User: The target is a DUF4258 domain-containing protein from a Candidatus Woesearchaeota archaeon, possibly just one domain of it, and the binder is a nanobody.

Target sequence: MQIHYTEHAQKRMKQRAITLPEVEHVLMHPTFVLKHTDGRNESGGTINNRKIRVIFTLQEKHIKVITVI

Starting nanobody: QVQLQESGGGLVQTGGSLRLSCKASGRTSSIYGMAWSRQAPGKQREFVASILWSGDLTYYSGSVKGRFTVSRDNAKETVYLQMNDLKPEDSAVYYCAAELIVEKYDPDEPHKYWGRGTQVTVSS

Predicted complex (target, then binder):
């Protein structure tokens, strides 16, 4: 294990043609990681000239991906 | 605001083992994760392994998976890289890096910090 995706995140990934390996890359090799005031985190990266932002929470044993932008 | 010091490099025979350490100091509570990269002469720096501080989630490059293990000692602010079954192609300067989690993006403030590196040389 290590990364779980909500139904919303999976829907957004399909809508935006963002793949699981791309999200994993942004989480593991971010250009930035922001902690938002609502407690969620955001990581960003660029893959194949596309900027990808991942909204996630840190759980005890995994990362929960809430959405992708 | 984070300082990283690698140690544990050296000369080792093919098939041997080494354990690298990276001690973080400074604003270590802001660390999202730490990673090891390496650079051989004439080559680009390449990712080796990473560990996220929350959850201790690990990730490895294909060339080292099954041979290297990254781990962490939270009490000592230290990340380790256990390198087993070493090969001549593993020879490189190994760098540790820390990625910070921040509350506000500031292009004038670094989000990622690098250590000075430690040399690993694997002889035939």
């Amino acid at each position: 294990m290590q990364i779980h995706y909500t139904e919303h995140a999976q829907k957004r990934m399909k809508q935006r043609a963002i793949t699981l390996p791309e999200v994993e890359h942004v989480l593991m090799h971010p250009t930035f990681v922001l902690k938002h005031t609502d407690g969620r985190n955001e990581s960003g990266g660029t893959i194949n000239n596309r900027k990808i932002r991942v909204i996630f929470t840190l759980q005890e044993k995994h990362i929960k991906v809430i959405t992708v932008i | 605001q984070v300082q990283l010091q690698e140690s544990g490099g050296g000369l080792v025979q093919t098939g041997g083992s080494l354990r690298l350490s990276c001690k973080a100091s400074g604003r270590t509570s802001s660390i999202y994760g730490m990673a090891w990269s390496r650079q051989a002469p004439g080559k680009q720096r390449e990712f080796v392994a990473s560990i996220l501080w929350s959850g201790d989630l690990t990730y490895y490059s294909g060339s080292v998976k099954g041979r290297f293990t990254v781990s962490r000692d939270n009490a000592k602010e230290t990340v380790y890289l256990q390198m087993n079954d070493l090969k001549p192609e593993d020879s490189a300067v190994y760098y540790c890096a820390a990625e910070l989690i921040v509350e506000k993006y500031d292009p004038d403030e670094p989000h990622k910090y690098w250590g000075r590196g430690t040399q690993v040389t694997v002889s035939s």

Where is the site?

Advisor: It spans the target's helical residues Glu24, His25, Leu27 and Met28, the loop at His29 and Pro30, and the strand from Thr31 to Lys35. Met1, Ile3, Asn41, Phe56, Leu58 and Ile63 complete it. Numbering runs sequentially along each chain, without an antibody scheme. All structures and binding effects here are computed, and none is measured.

User: Each mutant alters the nanobody and is compared with the parent sequence, the best design so far. What does p.Ile101Tyr do in CDR3?

Advisor: Predicted affinity falls sharply. Ile101 rests against target Val33, Lys35 and Asn41, whereas the mutant cannot be placed reliably on the target. The aromatic ring is probably too bulky for that spot.

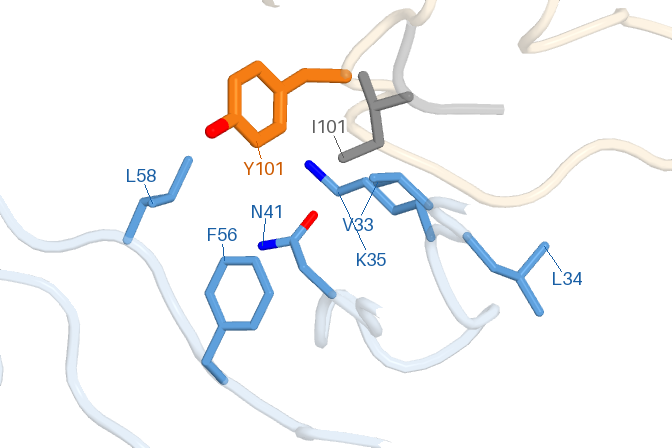
The site of p.Ile101Tyr near target Val33, Lys35 and Asn41, with the old side chain gray, the new one orange and target residues blue. Throughout, dashed lines are the polar contacts of just the one model drawn; the discussion ignores those that don't recur across predictions.

User: What about p.Leu52Asn in CDR2 with p.Tyr105Phe in CDR3?

Advisor: The modelled interaction gets much weaker, and no dependable pose emerges. In the parent, Leu52 meets target Met28 and Ile63, and Tyr105 meets target Phe32. A polar amide on a greasy patch seems more disruptive than a missing hydroxyl, but the pair cannot be separated.

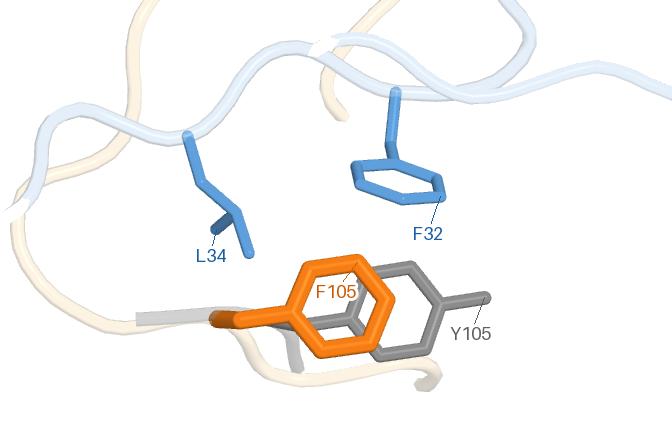
The p.Tyr105Phe substitution, laid onto the parent's pose, beside target Phe32 and Leu34.

User: And p.Leu57Met in CDR2 with p.Lys112Arg in CDR3?

Advisor: Together they are predicted to boost binding. Met57 keeps leucine's contacts with target Met1 and Ile63. Lys112 has no steady partner, but Arg112 hydrogen-bonds to the backbone of target Pro30, plausibly helped by its longer reach. Nanobody Tyr59 also gains a hydrogen bond to target His25, and nanobody Val102 a contact with target Leu34. Both substitutions enter the parent sequence.

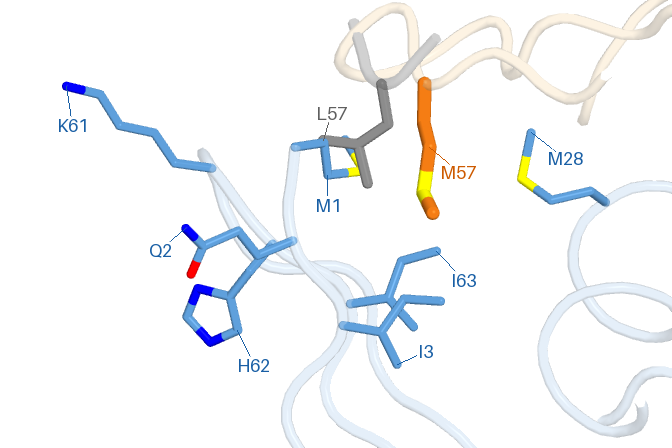
The site of p.Leu57Met, with target Met1, Ile3, Met28 and Ile63.

User: How does p.Gly33Asn fare in CDR1?

Advisor: Predicted affinity rises greatly. Glycine makes no lasting contact, while Asn33 hydrogen-bonds to the backbone of target Met28, so its small amide likely satisfies an available polar group. Elsewhere, nanobody Tyr59 reaches target Glu24 and Val102 loses target Leu34. Asn33 is carried forward.

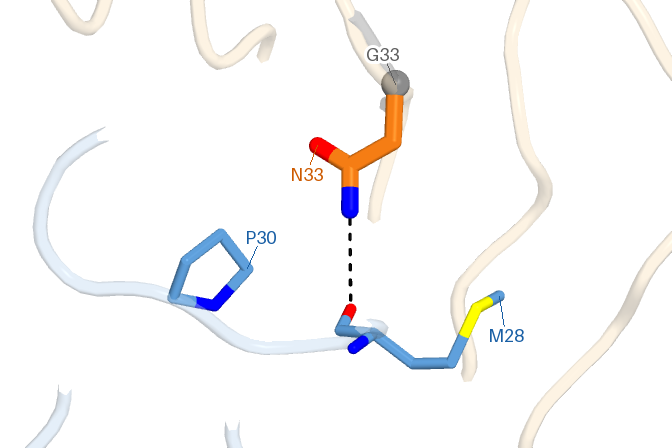
The p.Gly33Asn substitution beside target Met28 and Pro30.

User: What happens with p.Met57Ile?

Advisor: The modelled interaction gets weaker, so Met57 stays. Methionine lies across target Met1, Gln2, Ile3, Met28 and Ile63. Isoleucine gives up Met1 and Ile3 while picking up target His62. Branching close to the backbone may prevent it from extending across this hydrophobic patch.

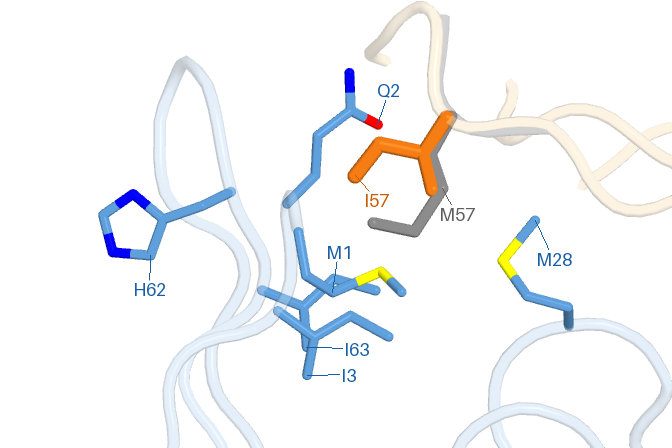
The site of p.Met57Ile, with target Met1, Gln2, Ile3, Met28, His62 and Ile63.

User: And p.Leu52Met with p.Val102Leu, in CDR2 and CDR3?

Advisor: This pair is predicted to diminish binding severely, leaving the pose uncertain. The parent's Leu52 sits against target Met28 and Ile63, and its Val102 forms backbone hydrogen bonds with target Val33 and Lys35. Leucine favors that strand-like geometry less than valine does, though either substitution could be responsible.

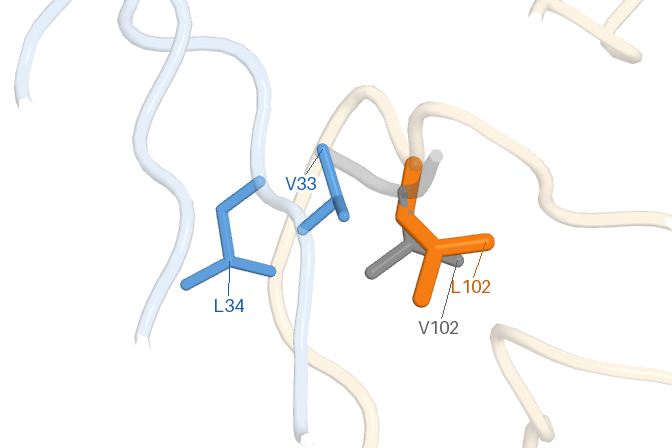
The p.Val102Leu substitution beside target Val33 and Leu34.

User: What comes of p.Ser54Glu in CDR2 with p.Glu99Ile in CDR3?

Advisor: Predicted affinity rises, and both join the parent sequence. Neither residue at 54 holds a steady contact. Glu99 only grazes target Pro30 through Val33, whereas Ile99 settles against Pro30. A hydrocarbon probably suits the proline ring better than a carboxylate, although its contribution is not isolated.

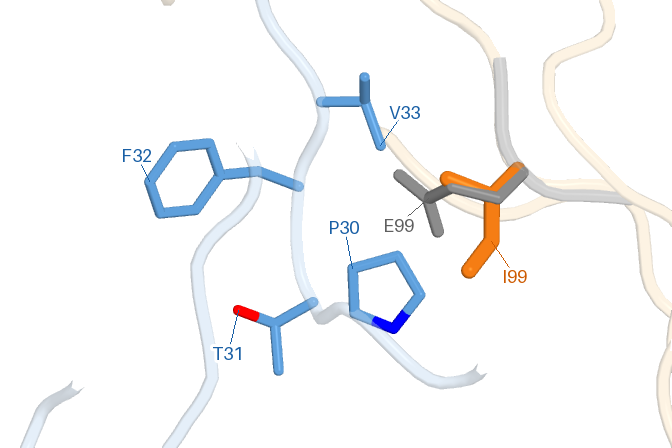
The site of p.Glu99Ile, with target Pro30, Thr31, Phe32 and Val33.

User: How about p.Ser30Asp in CDR1 with p.Met57Leu?

Advisor: The modelled interaction is essentially unchanged, and the parent stands. Position 30 has no regular partner either way, and Leu57 matches methionine's contacts with target Met1, Ile3, Met28 and Ile63. This suggests that the earlier gain owes more to Arg112 than to Met57.

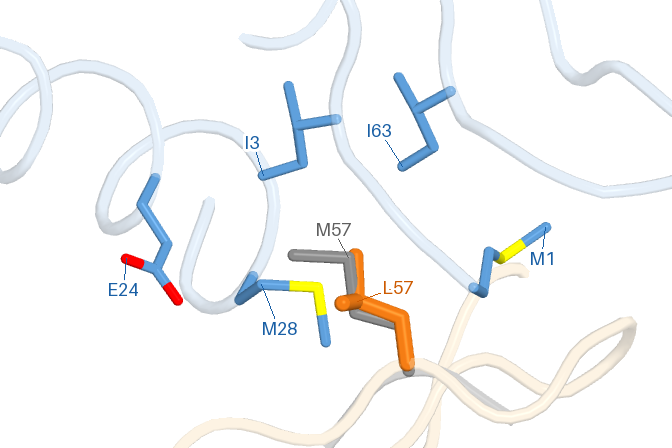
The p.Met57Leu substitution among target Met1, Ile3, Glu24, Met28 and Ile63.

User: What does p.Ile101Leu do?

Advisor: Predicted affinity holds level, so Ile101 remains. Leucine keeps target Val33 and Lys35 and trades Asn41 for Leu34. An aliphatic side chain of the same size apparently fits where tyrosine does not.

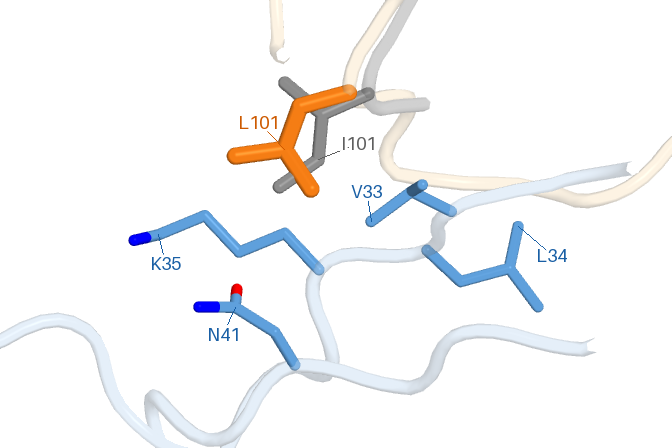
The site of p.Ile101Leu, with target Val33, Leu34, Lys35 and Asn41.

User: And p.Gly55Leu in CDR2 with p.Tyr105Trp?

Advisor: They make little difference to predicted binding and are not kept. Gly55 skims target Met1, while Leu55 reaches target Lys61 and His62. Tyr105, now against target Leu34, gives way to a tryptophan against target Phe32. These contacts may be too peripheral to matter, or their effects may cancel.

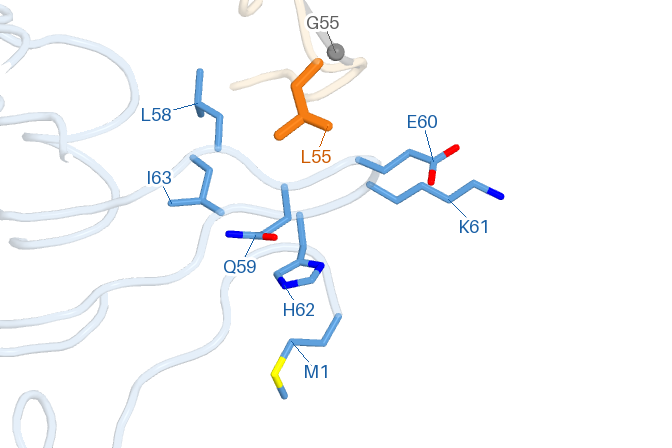
The p.Gly55Leu substitution near target Met1, Lys61 and His62.

User: What about p.Tyr32Asp in CDR1 with p.Ile99Glu?

Advisor: Predicted affinity falls steeply, with no trustworthy placement for the mutant. The parent's Tyr32 hydrogen-bonds to the backbone of target Leu27 and covers target Pro30, Val33 and Phe56, while Ile99 also contacts Pro30. Both become charged beside a nonpolar surface. Since earlier designs accommodate Glu99, Asp32 is the likelier cause.

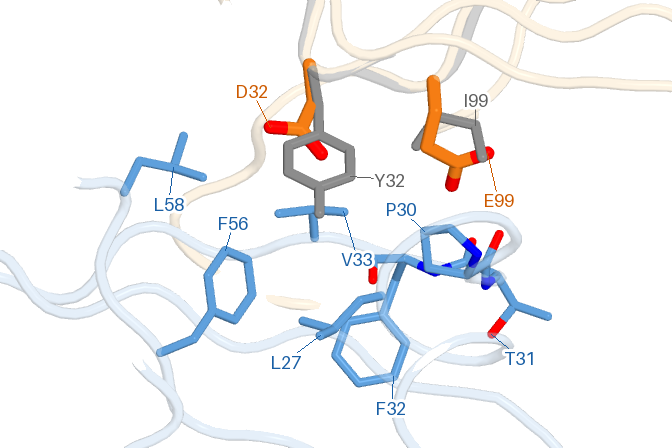
The p.Tyr32Asp and p.Ile99Glu substitutions, laid onto the parent's pose, near target Leu27, Pro30, Val33 and Phe56.

User: How do p.Ile99Phe and p.Ile101Gly fare?

Advisor: The modelled interaction becomes far weaker. Phe99 extends beyond target Pro30 to Thr31, Phe32 and Val33, but Gly101 loses target Asn41 and only brushes Val33 and Lys35. Nanobody Arg112 also loses its hydrogen bond to target Pro30. A gap at 101, crowding by the new ring, or both could explain this.

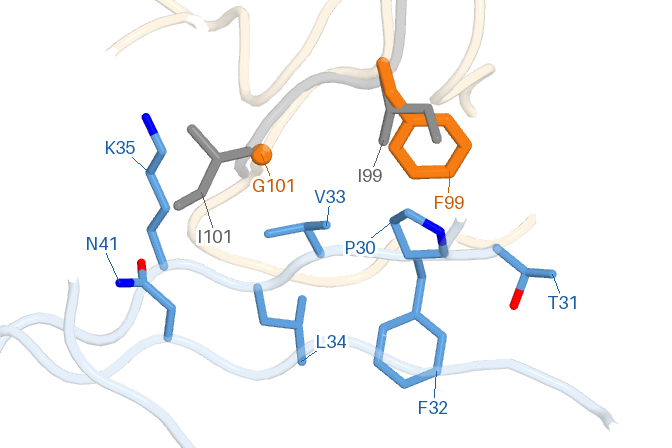
The sites of p.Ile99Phe and p.Ile101Gly, with target Pro30 through Lys35 and Asn41.

User: And p.Tyr32Ser with p.Asp56Glu in CDR2?

Advisor: These are predicted to diminish binding greatly. Of tyrosine's partners, Ser32 retains only target Val33. Nanobody Asn33 takes up the hydrogen bond to target Leu27 and the contact with Pro30, but Ile99 loses Pro30 and Ile101 loses target Asn41. Either acid at 56 hardly reaches target Met1, which points toward the missing ring.

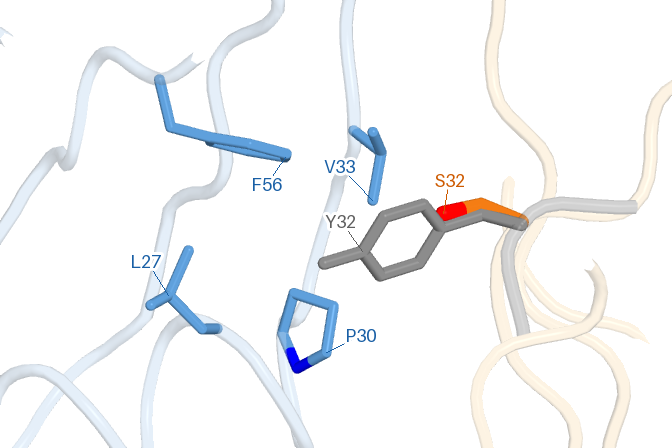
The p.Tyr32Ser substitution among target Leu27, Pro30, Val33 and Phe56.

User: What is the effect of p.Lys104Tyr in CDR3?

Advisor: Predicted affinity stays about the same, and Lys104 is retained. Both side chains merely brush target Leu34, so their chemistry probably matters little here.

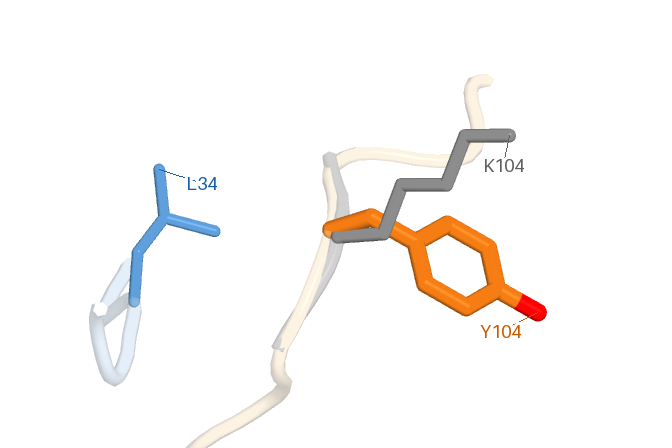
The site of p.Lys104Tyr, with target Leu34.

User: How about p.Leu52Tyr with p.Val102Ile?

Advisor: The modelled interaction gets much weaker. Tyr52 keeps target Met1 and Ile63, adds Leu58 and hydrogen-bonds to the Leu27 backbone, but abandons Met28. Nanobody Ser50 loses a hydrogen bond to the backbone of that methionine. Nanobody Met57 shifts from target Ile3 and Met28 to Lys61 and His62, and Asp56 forms a backbone hydrogen bond with target Glu60. Ile102 preserves valine's backbone bonds and adds target Leu34, so the likelier problem is the large ring displacing CDR2.

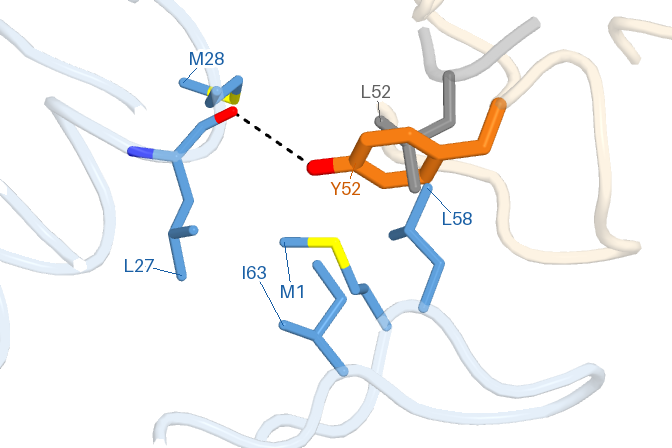
The p.Leu52Tyr substitution among target Met1, Leu27, Met28, Leu58 and Ile63.

User: And p.Asn33Phe with p.Ile101Val?

Advisor: Predicted affinity drops a long way. Phe33 touches target Met28 and Pro30 but cannot make asparagine's hydrogen bond, and nanobody Ser50, Leu52 and Met57 all lose hold of Met28. The shorter Val101 keeps target Val33 and Lys35 but misses Asn41. The ring may wedge the surfaces apart, though valine could share the blame.

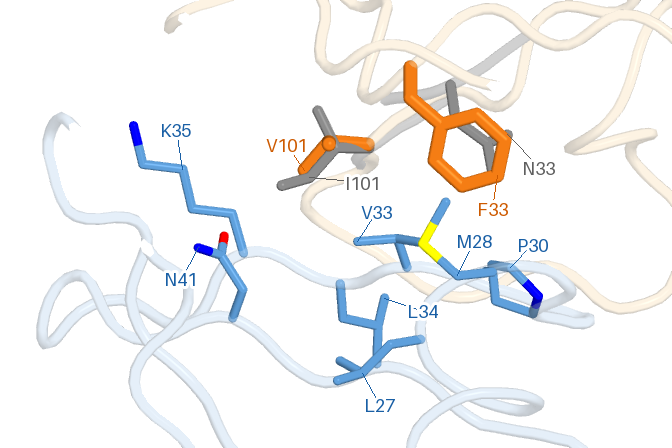
The sites of p.Asn33Phe and p.Ile101Val, with target Met28, Pro30, Val33, Lys35 and Asn41.

User: What happens with p.Tyr32Phe plus p.Glu103Tyr in CDR3?

Advisor: The mutant is predicted to bind less well. Phe32 keeps target Val33 and Phe56 and gains Leu58, but loses Pro30 and the Leu27 hydrogen bond. Tyr103 leans against target Lys35, which glutamate only grazes. The hydroxyl at 32 may help anchor the ring, although removing an acid near that lysine could also cost something.

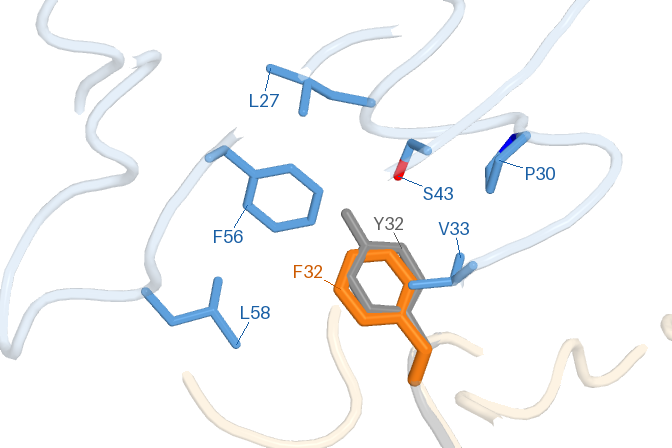
The p.Tyr32Phe substitution near target Leu27, Pro30, Val33, Phe56 and Leu58.

User: And p.Gly55Met with p.Tyr59Gln, both in CDR2?

Advisor: Predicted affinity falls. Met55 gains a contact with target Ile63. Tyr59 lies along target Glu24, His25 and Met28 and hydrogen-bonds to His25, whereas Gln59 retains only Met28. Because an earlier mutant tolerates leucine at 55, reduced coverage of the helix is the more plausible cause.

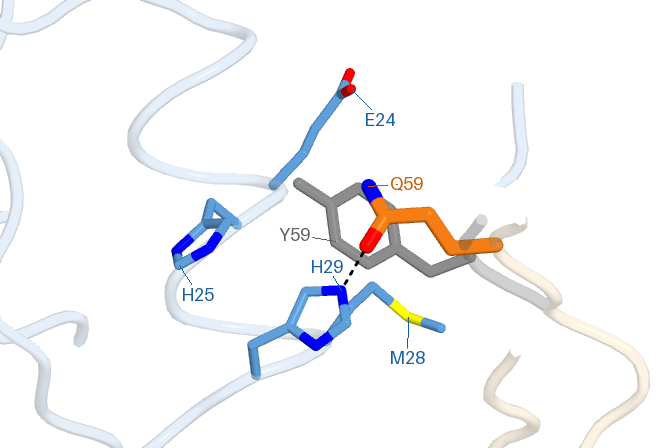
The site of p.Tyr59Gln, with target Glu24, His25, Met28 and His29.

User: Which design comes out best overall?

Advisor: The one carrying p.Gly33Asn, p.Ser54Glu, p.Leu57Met, p.Glu99Ile and p.Lys112Arg. Its predicted binding is far stronger than the starting nanobody's, and its interface is modelled with confidence.

Final sequence: QVQLQESGGGLVQTGGSLRLSCKASGRTSSIYNMAWSRQAPGKQREFVASILWEGDMTYYSGSVKGRFTVSRDNAKETVYLQMNDLKPEDSAVYYCAAILIVEKYDPDEPHRYWGRGTQVTVSS

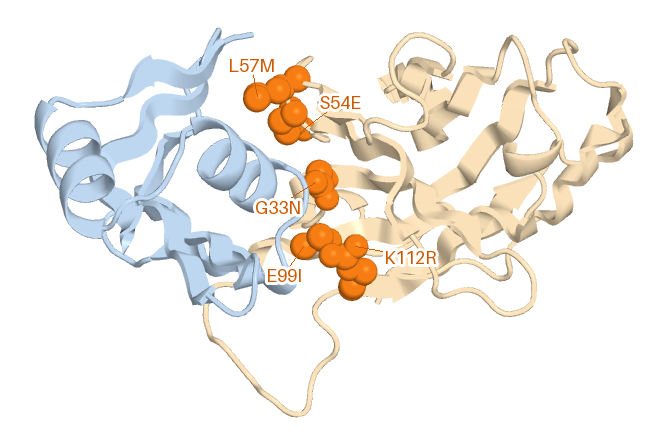
The whole final complex, with the target pale blue, the nanobody pale orange and side chains that differ from the start as orange spheres.

User: What does this target want from a binder?

Advisor: The predictions favor hydrogen bonds to its backbone, surrounded by well-fitted hydrophobic side chains. Nanobody Tyr32 bonds to target Leu27, Asn33 and Ser50 to Met28, Arg112 to Pro30, and Val102, through its own backbone, to Val33 and Lys35. Asn33 is the clearest single gain.

Around these, the favored nanobody residues are leucine at 52, methionine or leucine at 57 over the target's Met1, Ile3, Met28 and Ile63 patch, tyrosine at 59 along the helix, isoleucine at 99 against target Pro30, and isoleucine or leucine at 101. Nanobody Phe47, Tyr105 and His111 add contacts with target His29, Leu34 and Phe32, respectively.

The predictions argue against isoleucine at 57 and tyrosine at 101. With less certainty, since the substitutions come in pairs, they also disfavor replacing Tyr32, Leu52 or Tyr59, putting a ring at 33, and shrinking residue 101. Extra contacts are unlikely to help if they cost the nanobody its hold around target Met28 and Pro30.